# Binding the strand face of FdhD, one mutant at a time

The target is the sulfurtransferase FdhD from Bacteria, and the site poses a two-sided chemical problem. Its floor is a set of strands lined with greasy valine, isoleucine, phenylalanine and methionine side chains, which favor a water-shedding partner. Around that floor stand lysines and acids, whose charges need an answer. A binder has to satisfy both at once. Every structure here is a prediction, every verdict on binding is inferred from such predictions, and nothing has been measured.

Target, FdhD: MSTGGIHSVALCDKKDILVFKEDISRNNAIDKLFGECILKDIPTEERMVVTSCRISSEVLLKVAKKNIPILISKSAPTNLAVRLADDLRITLIGFVREKRMNIYTNEWRVI

Starting binder, 88 residues: MSKVLEIIEELVEKLKKGEITPEEFAEEASDAVDALKEEIGDANSRLTFSLEPLQAIFFFNMELGKGDPKEAAEDFKEGLAKAIKEYQ

Computed backbone of the complex, before any changes:
Amino acid sequence: MSTGGIHSVALCDKKDILVFKEDISRNNAIDKLFGECILKDIPTEERMVVTSCRISSEVLLKVAKKNIPILISKSAPTNLAVRLADDLRITLIGFVREKRMNIYTNEWRVI
Amino acid sequence: MSKVLEIIEELVEKLKKGEITPEEFAEEASDAVDALKEEIGDANSRLTFSLEPLQAIFFFNMELGKGDPKEAAEDFKEGLAKAIKEYQ
């Protein structure tokens, strides 16, 4: 989504969006997401993060720190991000515009 | 706005009746969502952005999470209605 460089991030379960944040900065969006989780005592374990952003190592480390096993991005990950997600035991999924998902790491969690 | 919900409701009913496949539902639902995004444009960016995680949850349940396609479609409809109500 190219709407002036705004990035979005959501904490989700299998049914609903639980927390939804936007920011011009990718890292600020995720920090705001987890900040609300802390302030409102929203559990993050066993949840999914869905983001409009390309996945960086910083985002992956933050997601791993919250014990979130599944990270879905609209953008394809870099090779570095794939290797890091594999090591962190995060299932990294690409959400392609034409309604297909690609599982890049730890597919055993969802297949 | 309410037109997209009518379209999705009809698609859910067709899926439940076996008149369309889960793949056909996904394609037609995505087309309806794309039309909604085009209609909204920049007028409501928060609603537009909320559609992406809703679609991701749906595709996850349909393709990867071993979920029931009919239940996933119903949950998507409910999530869309909720997002429209909350962010409109």

The binder is a small helical protein that lays its third helix across the strands, with helices 2 and 4 reaching the charged rim. Each mutant below is compared with the parent, meaning the best design so far.

## p.Ala26Gln + p.Ile57Val + p.Asn61Glu

Assuming the p.Ala26Gln + p.Ile57Val + p.Asn61Glu mutant were built, would it beat the parent at binding the target? Probably not; it is predicted to fall far short, and the parent stays.

In the parent, binder Ala26 (helix 2) only grazes target Lys99. On helix 3, Ile57 lies against target Cys12, Lys14, Lys15 and Asp16, while the Asn61 side chain hydrogen-bonds to the backbone of target Lys14. The mutant has no reliable predicted placement, so its new contacts can't be read. An acid near a lysine looks agreeable on paper, but perhaps Glu61 does not replace the hydrogen bond of the neutral amide. The three mutations are not separated.

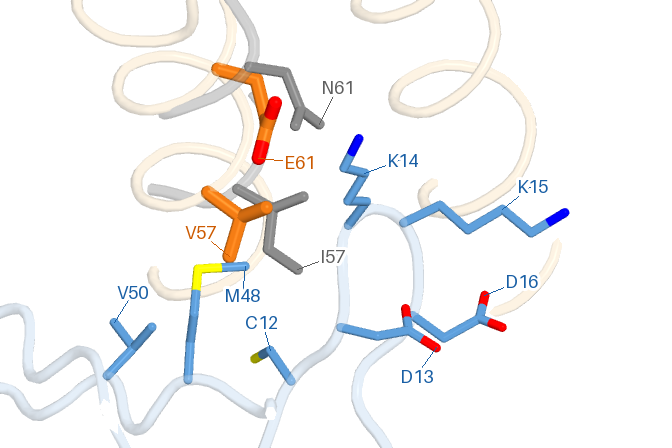
Binder p.Ile57Val and p.Asn61Glu near target Cys12, Lys14, Lys15 and Asp16, with the old side chains gray, the new ones orange and the target's residues blue. Each close-up shows one of several predicted models, with close polar atoms joined by dashes; some don't hold up in repeat predictions, and the text doesn't count them.

## p.Pro53Trp + p.Gln55Met + p.Leu64Phe

What does p.Pro53Trp + p.Gln55Met + p.Leu64Phe do to binding? It is predicted to weaken binding badly, so the parent is unchanged.

All three positions are on helix 3. Binder Pro53 sits against target Ala10, Ile17 and Val50; Gln55 rests on target Phe95; Leu64 covers target Ile93, Met101, Ile103 and Val110. None of these contacts can be traced in the mutant, whose docking is too uncertain to interpret. Tryptophan is far bulkier than proline, so crowding at position 53 is a plausible cause, though the mutations came together.

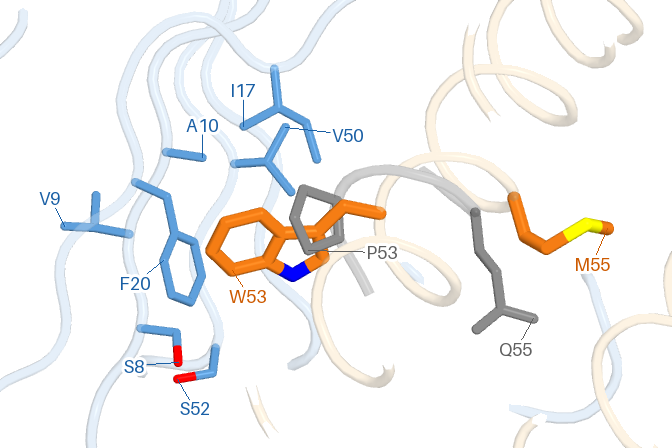
Binder p.Pro53Trp and p.Gln55Met near target Ala10, Ile17, Phe20 and Val50.

## p.Asp42Pro + p.Ala56Phe + p.Leu64Val

Could you describe how the p.Asp42Pro + p.Ala56Phe + p.Leu64Val mutant fares against the target compared with the parent? It is predicted to fare worse, and it is not carried forward.

Binder Asp42, in a loop, merely grazes target Thr3, and Pro42 has no lasting contact. On helix 3, Phe56 keeps Ala56's contact with target Val50 and adds Lys74 and Phe95. Val64 holds target Met101, Ile103 and Val110 but gives up Ile93. Elsewhere, binder Arg46 loses its salt bridge with target Glu22, Pro53 leaves Val50 and Gln55 leaves Phe95. The large Phe56 ring may gain its contacts at its neighbors' expense.

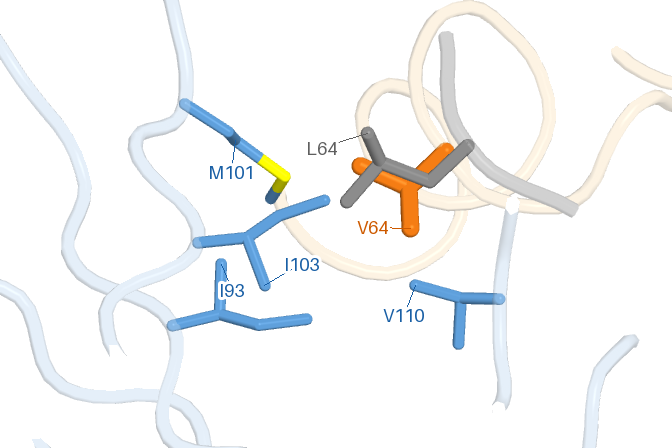
Binder p.Leu64Val near target Ile93, Met101, Ile103 and Val110.

## p.Phe60Tyr + p.Asn61Leu

Assuming the p.Phe60Tyr + p.Asn61Leu mutant were built, would it beat the parent at binding the target? Most likely not; the prediction puts it far behind, and the parent remains.

Binder Phe60, on helix 3, reaches target Lys14, Met48, Ile70, Ile93, Met101 and Val110, a mostly greasy group. Its neighbor Asn61 makes the side-chain hydrogen bond to the Lys14 backbone. The mutant has no trustworthy pose to compare. Both mutations seem to invert the polarity: tyrosine brings a hydroxyl to a greasy spot, and leucine cannot hydrogen-bond through its side chain.

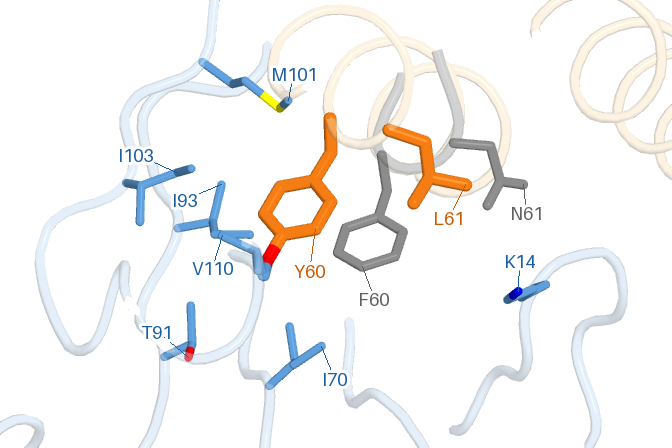
Binder p.Phe60Tyr and p.Asn61Leu near target Lys14, Ile70, Ile93, Met101 and Val110.

## p.Glu27Asp + p.Phe49Lys + p.Leu54Glu

What does p.Glu27Asp + p.Phe49Lys + p.Leu54Glu do to binding? It is expected to weaken it severely, leaving the parent in place.

Binder Glu27, on helix 2, lies along target Lys99. On helix 3, Phe49 covers target Thr3, Ile6, Ser8 and Phe20, and Leu54 sits on target Ile17. The mutant's position on the target is too poorly defined to show what replaces them. Lysine and glutamate put charges where greasy side chains had been, which probably costs more than the modest shortening at position 27.

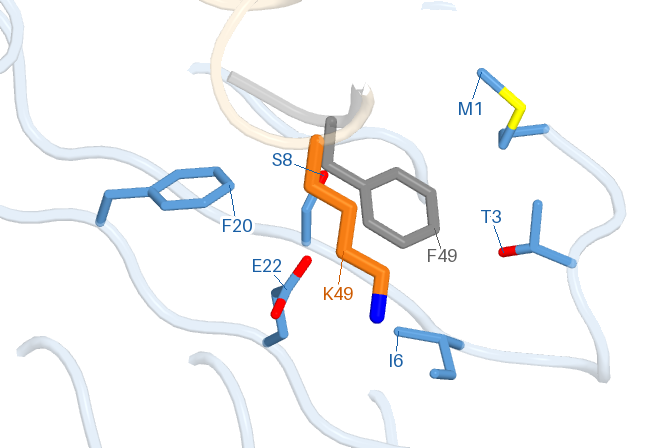
Binder p.Phe49Lys, with the mutant laid onto the earlier design's pose, near target Thr3, Ile6, Ser8 and Phe20.

## p.Leu64Phe + p.Lys82Arg

Could you say briefly how the p.Leu64Phe + p.Lys82Arg mutant fares against the target compared with the parent? It is predicted to fare better, and both mutations are carried forward.

On helix 3, binder Phe64 keeps Leu64's contacts with target Met101, Ile103 and Val110, though not Ile93. On helix 4, Lys82 only skims target Asp16, whereas Arg82 forms a salt bridge with it. Target Phe95 passes from binder Gln55 to Ala56. The new charge pair is a reasonable explanation, but the two mutations are not tested apart.

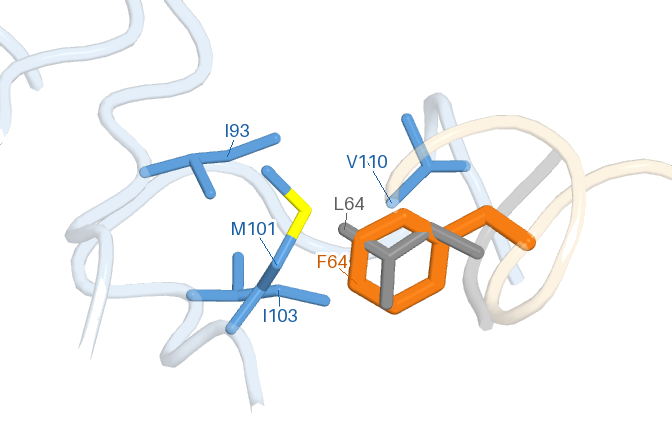
Binder p.Leu64Phe near target Ile93, Met101, Ile103 and Val110.

## p.Asp42Asn + p.Leu54Ile + p.Gly79Ala

Assuming the p.Asp42Asn + p.Leu54Ile + p.Gly79Ala mutant were built, would it beat the parent at binding the target? Most likely, yes, according to the prediction, and it becomes the new parent.

The loop residue Asp42 lightly touches target Met1 and Thr3; Asn42 has no stable contact. Ile54, on helix 3, holds target Ile17 just as Leu54 did. On helix 4, Gly79 grazes target Asp16, and Ala79 grazes Lys15 as well. These shifts are too small to explain the gain.

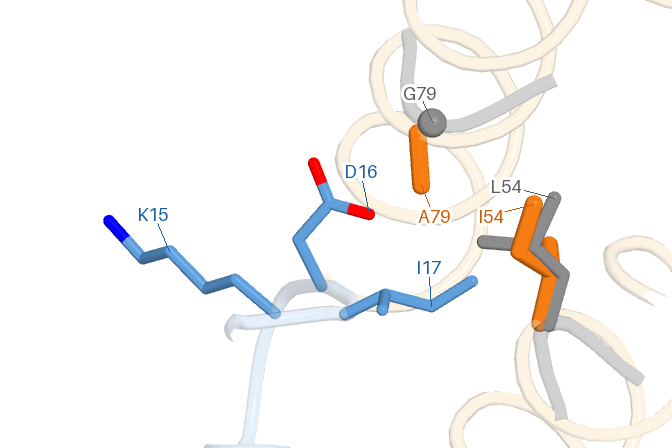
Binder p.Leu54Ile and p.Gly79Ala near target Lys15, Asp16 and Ile17.

## p.Arg46Val + p.Glu63Leu + p.Ala79Val

What does p.Arg46Val + p.Glu63Leu + p.Ala79Val do to binding? It is predicted to weaken binding greatly, and the parent stays.

Binder Arg46, on helix 3, does several jobs: it lies against target Phe20 and Glu22, forms a salt bridge with Glu22, and hydrogen-bonds through its side chain to the Phe20 backbone. Glu63, on the same helix, hydrogen-bonds to the backbone of target Met101. Ala79, on helix 4, just meets Lys15 and Asp16. No dependable pose survives. Uncharged Val46 cannot pair with Glu22, a likely contributor among the three mutations.

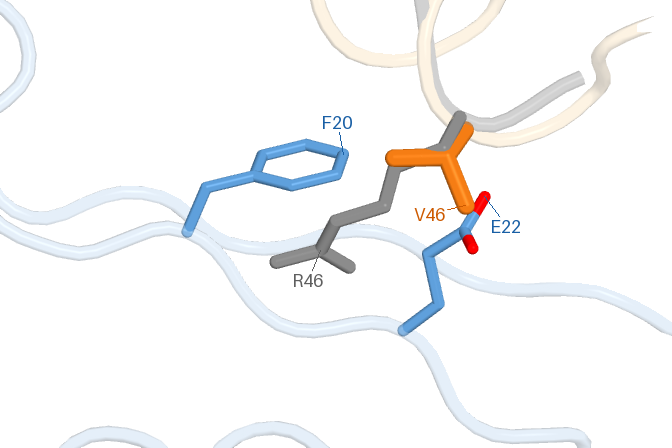
Binder p.Arg46Val near target Phe20 and Glu22.

## p.Pro53Val + p.Phe64Ser

Could you describe how the p.Pro53Val + p.Phe64Ser mutant fares against the target compared with the parent? It is predicted to fare about equally, so the parent is kept.

Both positions are on helix 3. Val53 keeps Pro53's contacts with target Ala10, Ile17 and Val50 and adds Cys12. Ser64 retains only a light touch on Val110, losing Met101 and Ile103. Farther off, binder Ser30 meets target Lys99 and Asp31 forms a salt bridge with it. Arg46 loses its hydrogen bond to Phe20, Phe49 trades Ile6 for Val9, and Ser50 leaves Phe20. Gains near Val53 may offset the greasy surface lost with Phe64.

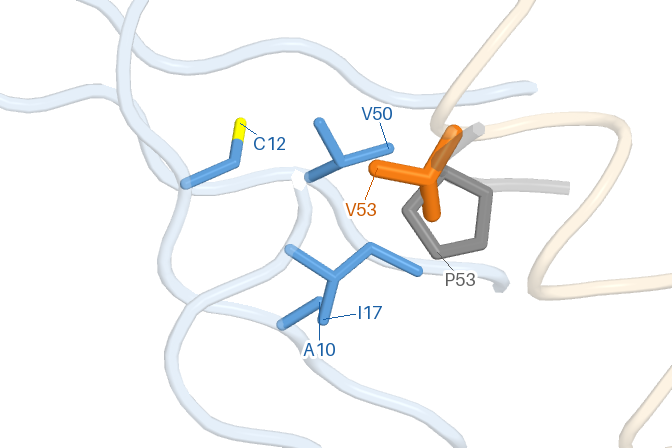
Binder p.Pro53Val near target Ala10, Cys12, Ile17 and Val50.

## p.Ser50Ala + p.Pro53Val + p.Glu63Asp

Assuming the p.Ser50Ala + p.Pro53Val + p.Glu63Asp mutant were built, would it beat the parent at binding the target? Most likely, yes; it is predicted to bind better, and all three mutations are carried forward.

On helix 3, Val53 again adds target Cys12 to Ala10, Ile17 and Val50. Ala50 only skims target Ile17 and Phe20, and Asp63 grazes Lys99 and Met101 without Glu63's hydrogen bond. Binder Ser30 and Asp31 again engage Lys99, Phe49 again swaps Ile6 for Val9, and Arg46 again loses its hydrogen bond to Phe20. Perhaps greasy Val53 helps most when Phe64 is also present, but no mutant isolates it.

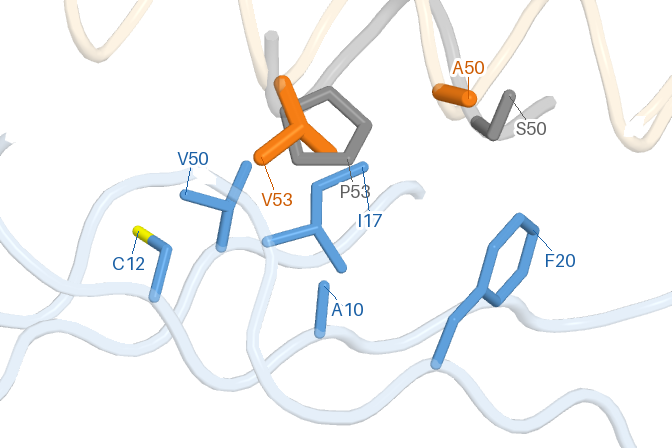
Binder p.Pro53Val and p.Ser50Ala near target Ala10, Cys12, Ile17, Phe20 and Val50.

## p.Ala79Arg + p.Arg82Asn

What does p.Ala79Arg + p.Arg82Asn do to binding? It is predicted to weaken it heavily, and the parent stands.

Both positions are on helix 4. Arg79 forms a salt bridge with target Asp16 and also lies against Lys15, while Asn82 has no steady contact in place of Arg82's salt bridge with Asp16. Binder Ile54 also loses target Ile17. The Asp16 pairing has moved rather than vanished; Arg79's positive charge beside Lys15 may be part of the cost, though the contacts do not fully account for so large a drop.

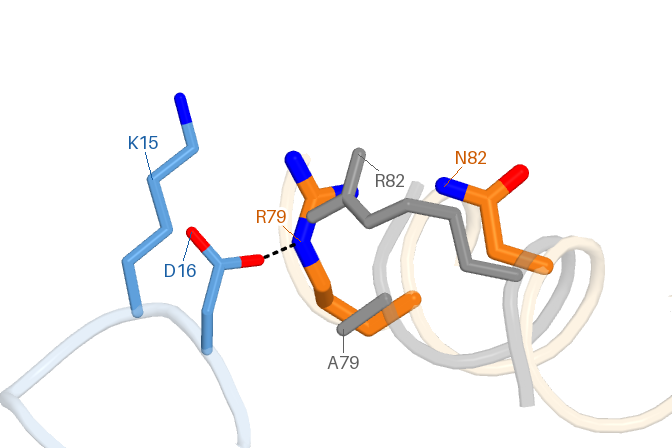
Binder p.Ala79Arg and p.Arg82Asn near target Lys15 and Asp16.

## p.Ala50Gly + p.Arg82Leu + p.Tyr87Phe

Could you say briefly how the p.Ala50Gly + p.Arg82Leu + p.Tyr87Phe mutant fares against the target compared with the parent? It is predicted to fare worse, and the parent is retained.

Gly50, on helix 3, touches target Ile17 and Phe20 as lightly as Ala50 did. On helix 4, Phe87 still rests on target Phe20, but Leu82 only skims Asp16. Binder Glu78 gains a salt bridge with target Lys15. The probable cost is the lost charge pair, since leucine cannot answer Asp16.

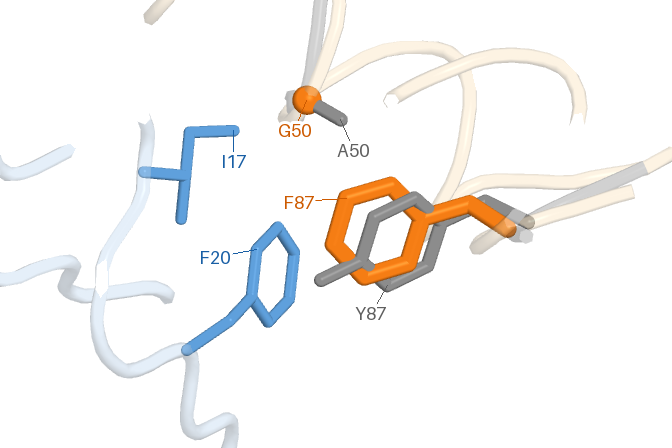
Binder p.Tyr87Phe and p.Ala50Gly near target Ile17 and Phe20.

## p.Glu52Asn + p.Ala56Val + p.Phe64Tyr

Assuming the p.Glu52Asn + p.Ala56Val + p.Phe64Tyr mutant were built, would it beat the parent at binding the target? Probably not; it is predicted to fall short, and the parent holds.

All three are helix 3 positions. Glu52 has a salt bridge with target Lys74, which Asn52 merely grazes. Val56 keeps target Phe95 and adds Ile72 and Met101. Tyr64 keeps Ile103 and Val110 but drops Met101, as does binder Phe59. Neutral Asn52 cannot pair with Lys74, which may outweigh the extra contacts of Val56.

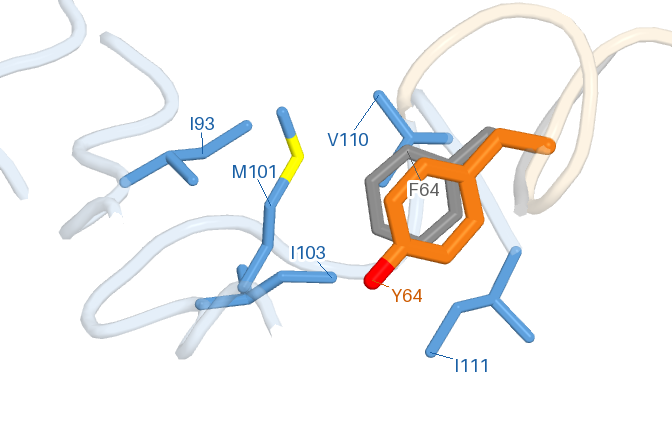
Binder p.Phe64Tyr near target Ile93, Met101, Ile103, Val110 and Ile111.

## p.Glu27Asp + p.Glu52Gly + p.Ala56Ile

What does p.Glu27Asp + p.Glu52Gly + p.Ala56Ile do to binding? It is predicted to weaken binding, so the parent goes on unchanged.

On helix 2, Asp27 grazes target Lys99 much as Glu27 did. On helix 3, Gly52 has no steady contact, ending the salt bridge with Lys74. Ile56 exchanges target Phe95 for Val50, Ile72 and Met101. Binder Phe60 gains Met101, Phe59 loses it, and Val53 loses Cys12. Glycine has no side chain to offer Lys74, a likely part of the loss.

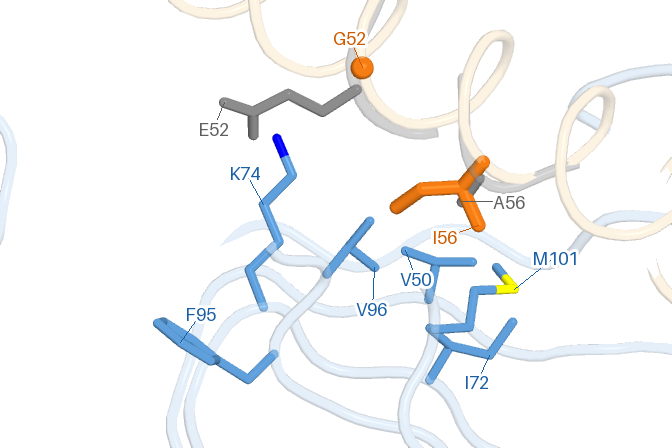
Binder p.Ala56Ile and p.Glu52Gly near target Val50, Ile72, Lys74, Phe95 and Met101.

## p.Phe60His + p.Asn61Leu + p.Asp75Gly

Could you describe how the p.Phe60His + p.Asn61Leu + p.Asp75Gly mutant fares against the target compared with the parent? It is predicted to fare far worse, and the parent stays.

On helix 3, Phe60 covers target Met48, Ile70, Ile93 and Val110. His60 leaves them for Lys99 and Met101, hydrogen-bonding to the Lys99 backbone. Leu61 gains target Met48, Ile72 and Met101 but loses the hydrogen bond to Lys14. On helix 4, Gly75 no longer meets Lys15. Binder Asp34 pairs with Lys99 and Phe58 reaches Lys15, while Val53 loses Ala10 and Phe59 loses Lys99 and Met101. Histidine is more polar than phenylalanine, so it probably suits the greasy floor less well.

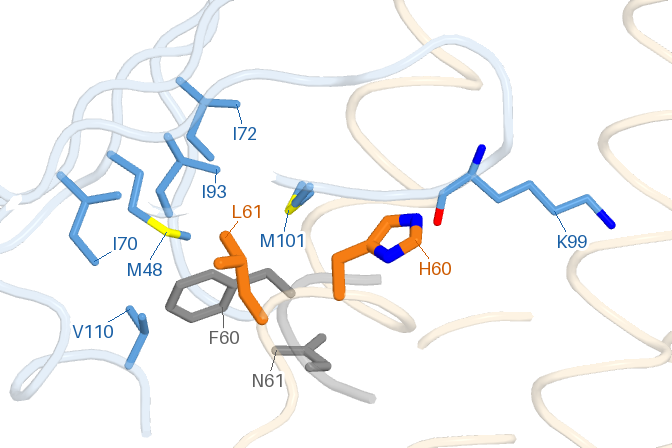
Binder p.Phe60His and p.Asn61Leu near target Met48, Ile70, Ile72, Ile93, Lys99, Met101 and Val110.

## p.Phe64Ile + p.Arg82Met

Assuming the p.Phe64Ile + p.Arg82Met mutant were built, would it beat the parent at binding the target? Probably not; it is predicted to come out behind, and the parent is kept.

Ile64, on helix 3, holds target Met101, Ile103 and Val110 and even adds Ile93. On helix 4, Met82 barely reaches Asp16, and the salt bridge is gone. With the greasy contacts intact, the missing positive charge at position 82 is the likelier cause.

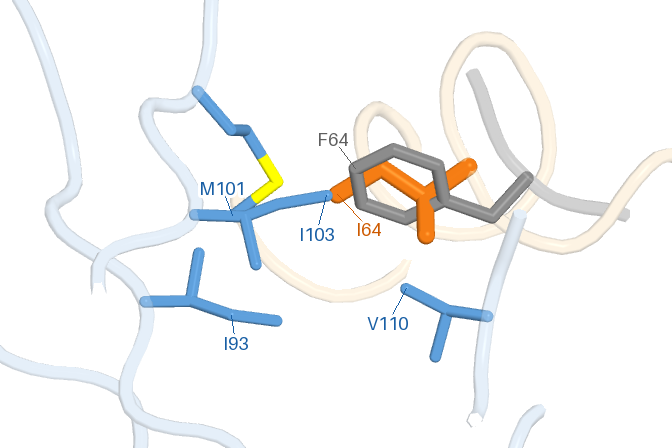
Binder p.Phe64Ile near target Ile93, Met101, Ile103 and Val110.

## p.Asn61Tyr + p.Asp75Tyr + p.Tyr87Met

What does p.Asn61Tyr + p.Asp75Tyr + p.Tyr87Met do to binding? It is predicted to weaken binding drastically, and the parent is not replaced.

On helix 3, Tyr61 lies against target Lys14 and Met48 but lacks Asn61's hydrogen bond to the Lys14 backbone. On helix 4, Tyr75 rests on Lys14 and Lys15, and Met87 keeps target Phe20. Binder Ile57 trades Lys15 for Met48, Val53 loses Cys12 and Phe59 loses Met101. The lost hydrogen bond is one plausible cause, though the mutations are not separated.

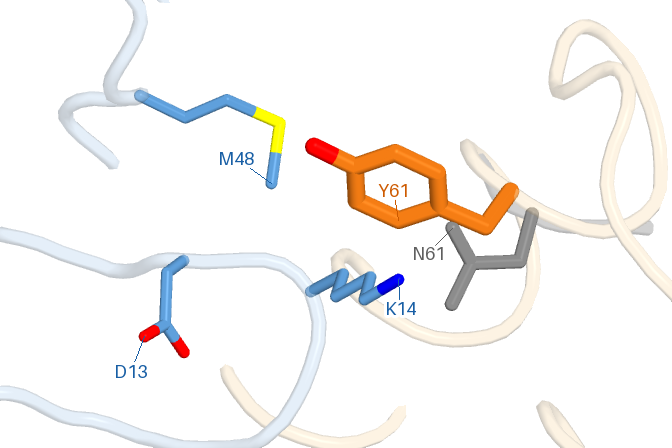
Binder p.Asn61Tyr near target Asp13, Lys14 and Met48.

## The overall best

The best design is the p.Ser50Ala + p.Pro53Val + p.Glu63Asp mutant, which also carries p.Asp42Asn, p.Leu54Ile, p.Leu64Phe, p.Gly79Ala and p.Lys82Arg. It is predicted to bind far better than the starting binder.

Best design: MSKVLEIIEELVEKLKKGEITPEEFAEEASDAVDALKEEIGNANSRLTFALEVIQAIFFFNMDFGKGDPKEAAEDFKEALARAIKEYQ

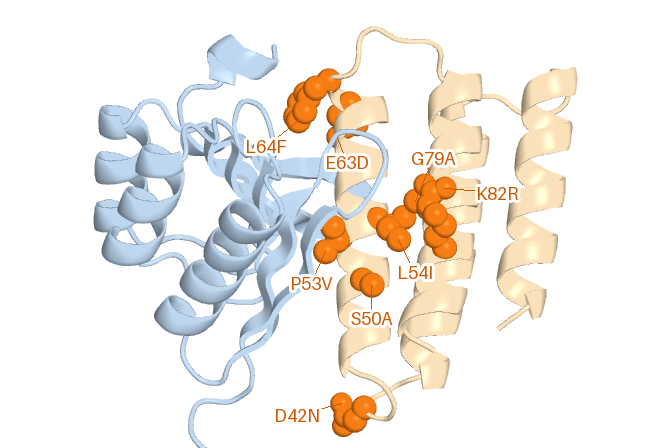
The whole complex, with the target pale blue, the binder pale orange, and the side chains that differ from the start shown as orange spheres.

## What this target wants from a binder

The predictions favor a greasy ridge along helix 3. Phe49, Val53, Ile54, Ile57, Phe60 and Phe64 cover the target's strands and Ile17. Position 53 seems to suit a mid-sized greasy side chain, and tryptophan there came with a heavy loss. Phe60 looks best left alone: tyrosine and histidine both fared far worse, though each time alongside a change at Asn61. Position 64 is less settled, since serine came out even when paired with Val53, and valine, tyrosine and isoleucine fell behind only in company.

The rim calls for matched charges. The clearest pattern is Arg82 opposite target Asp16: asparagine, leucine and methionine there all came with losses. Glu52 opposite Lys74 and Arg46 opposite Glu22 look similarly worth keeping, on thinner evidence. Asp31 opposite Lys99 appears in the best design but was never mutated. Asp75 beside Lys15 was replaced only in mutants that also changed Asn61.

Asn61 deserves special care. Glutamate, leucine and tyrosine all came with large predicted losses, always beside other mutations, which hints that its side-chain hydrogen bond to the Lys14 backbone is hard to replace.

The predictions advise against charge on the greasy ridge, as with Lys49 and Glu54, and against bulk at positions 56 and 79, where every larger side chain tried came with a loss. New contacts alone are a poor guide: several mutants gained them and were still predicted to bind less well.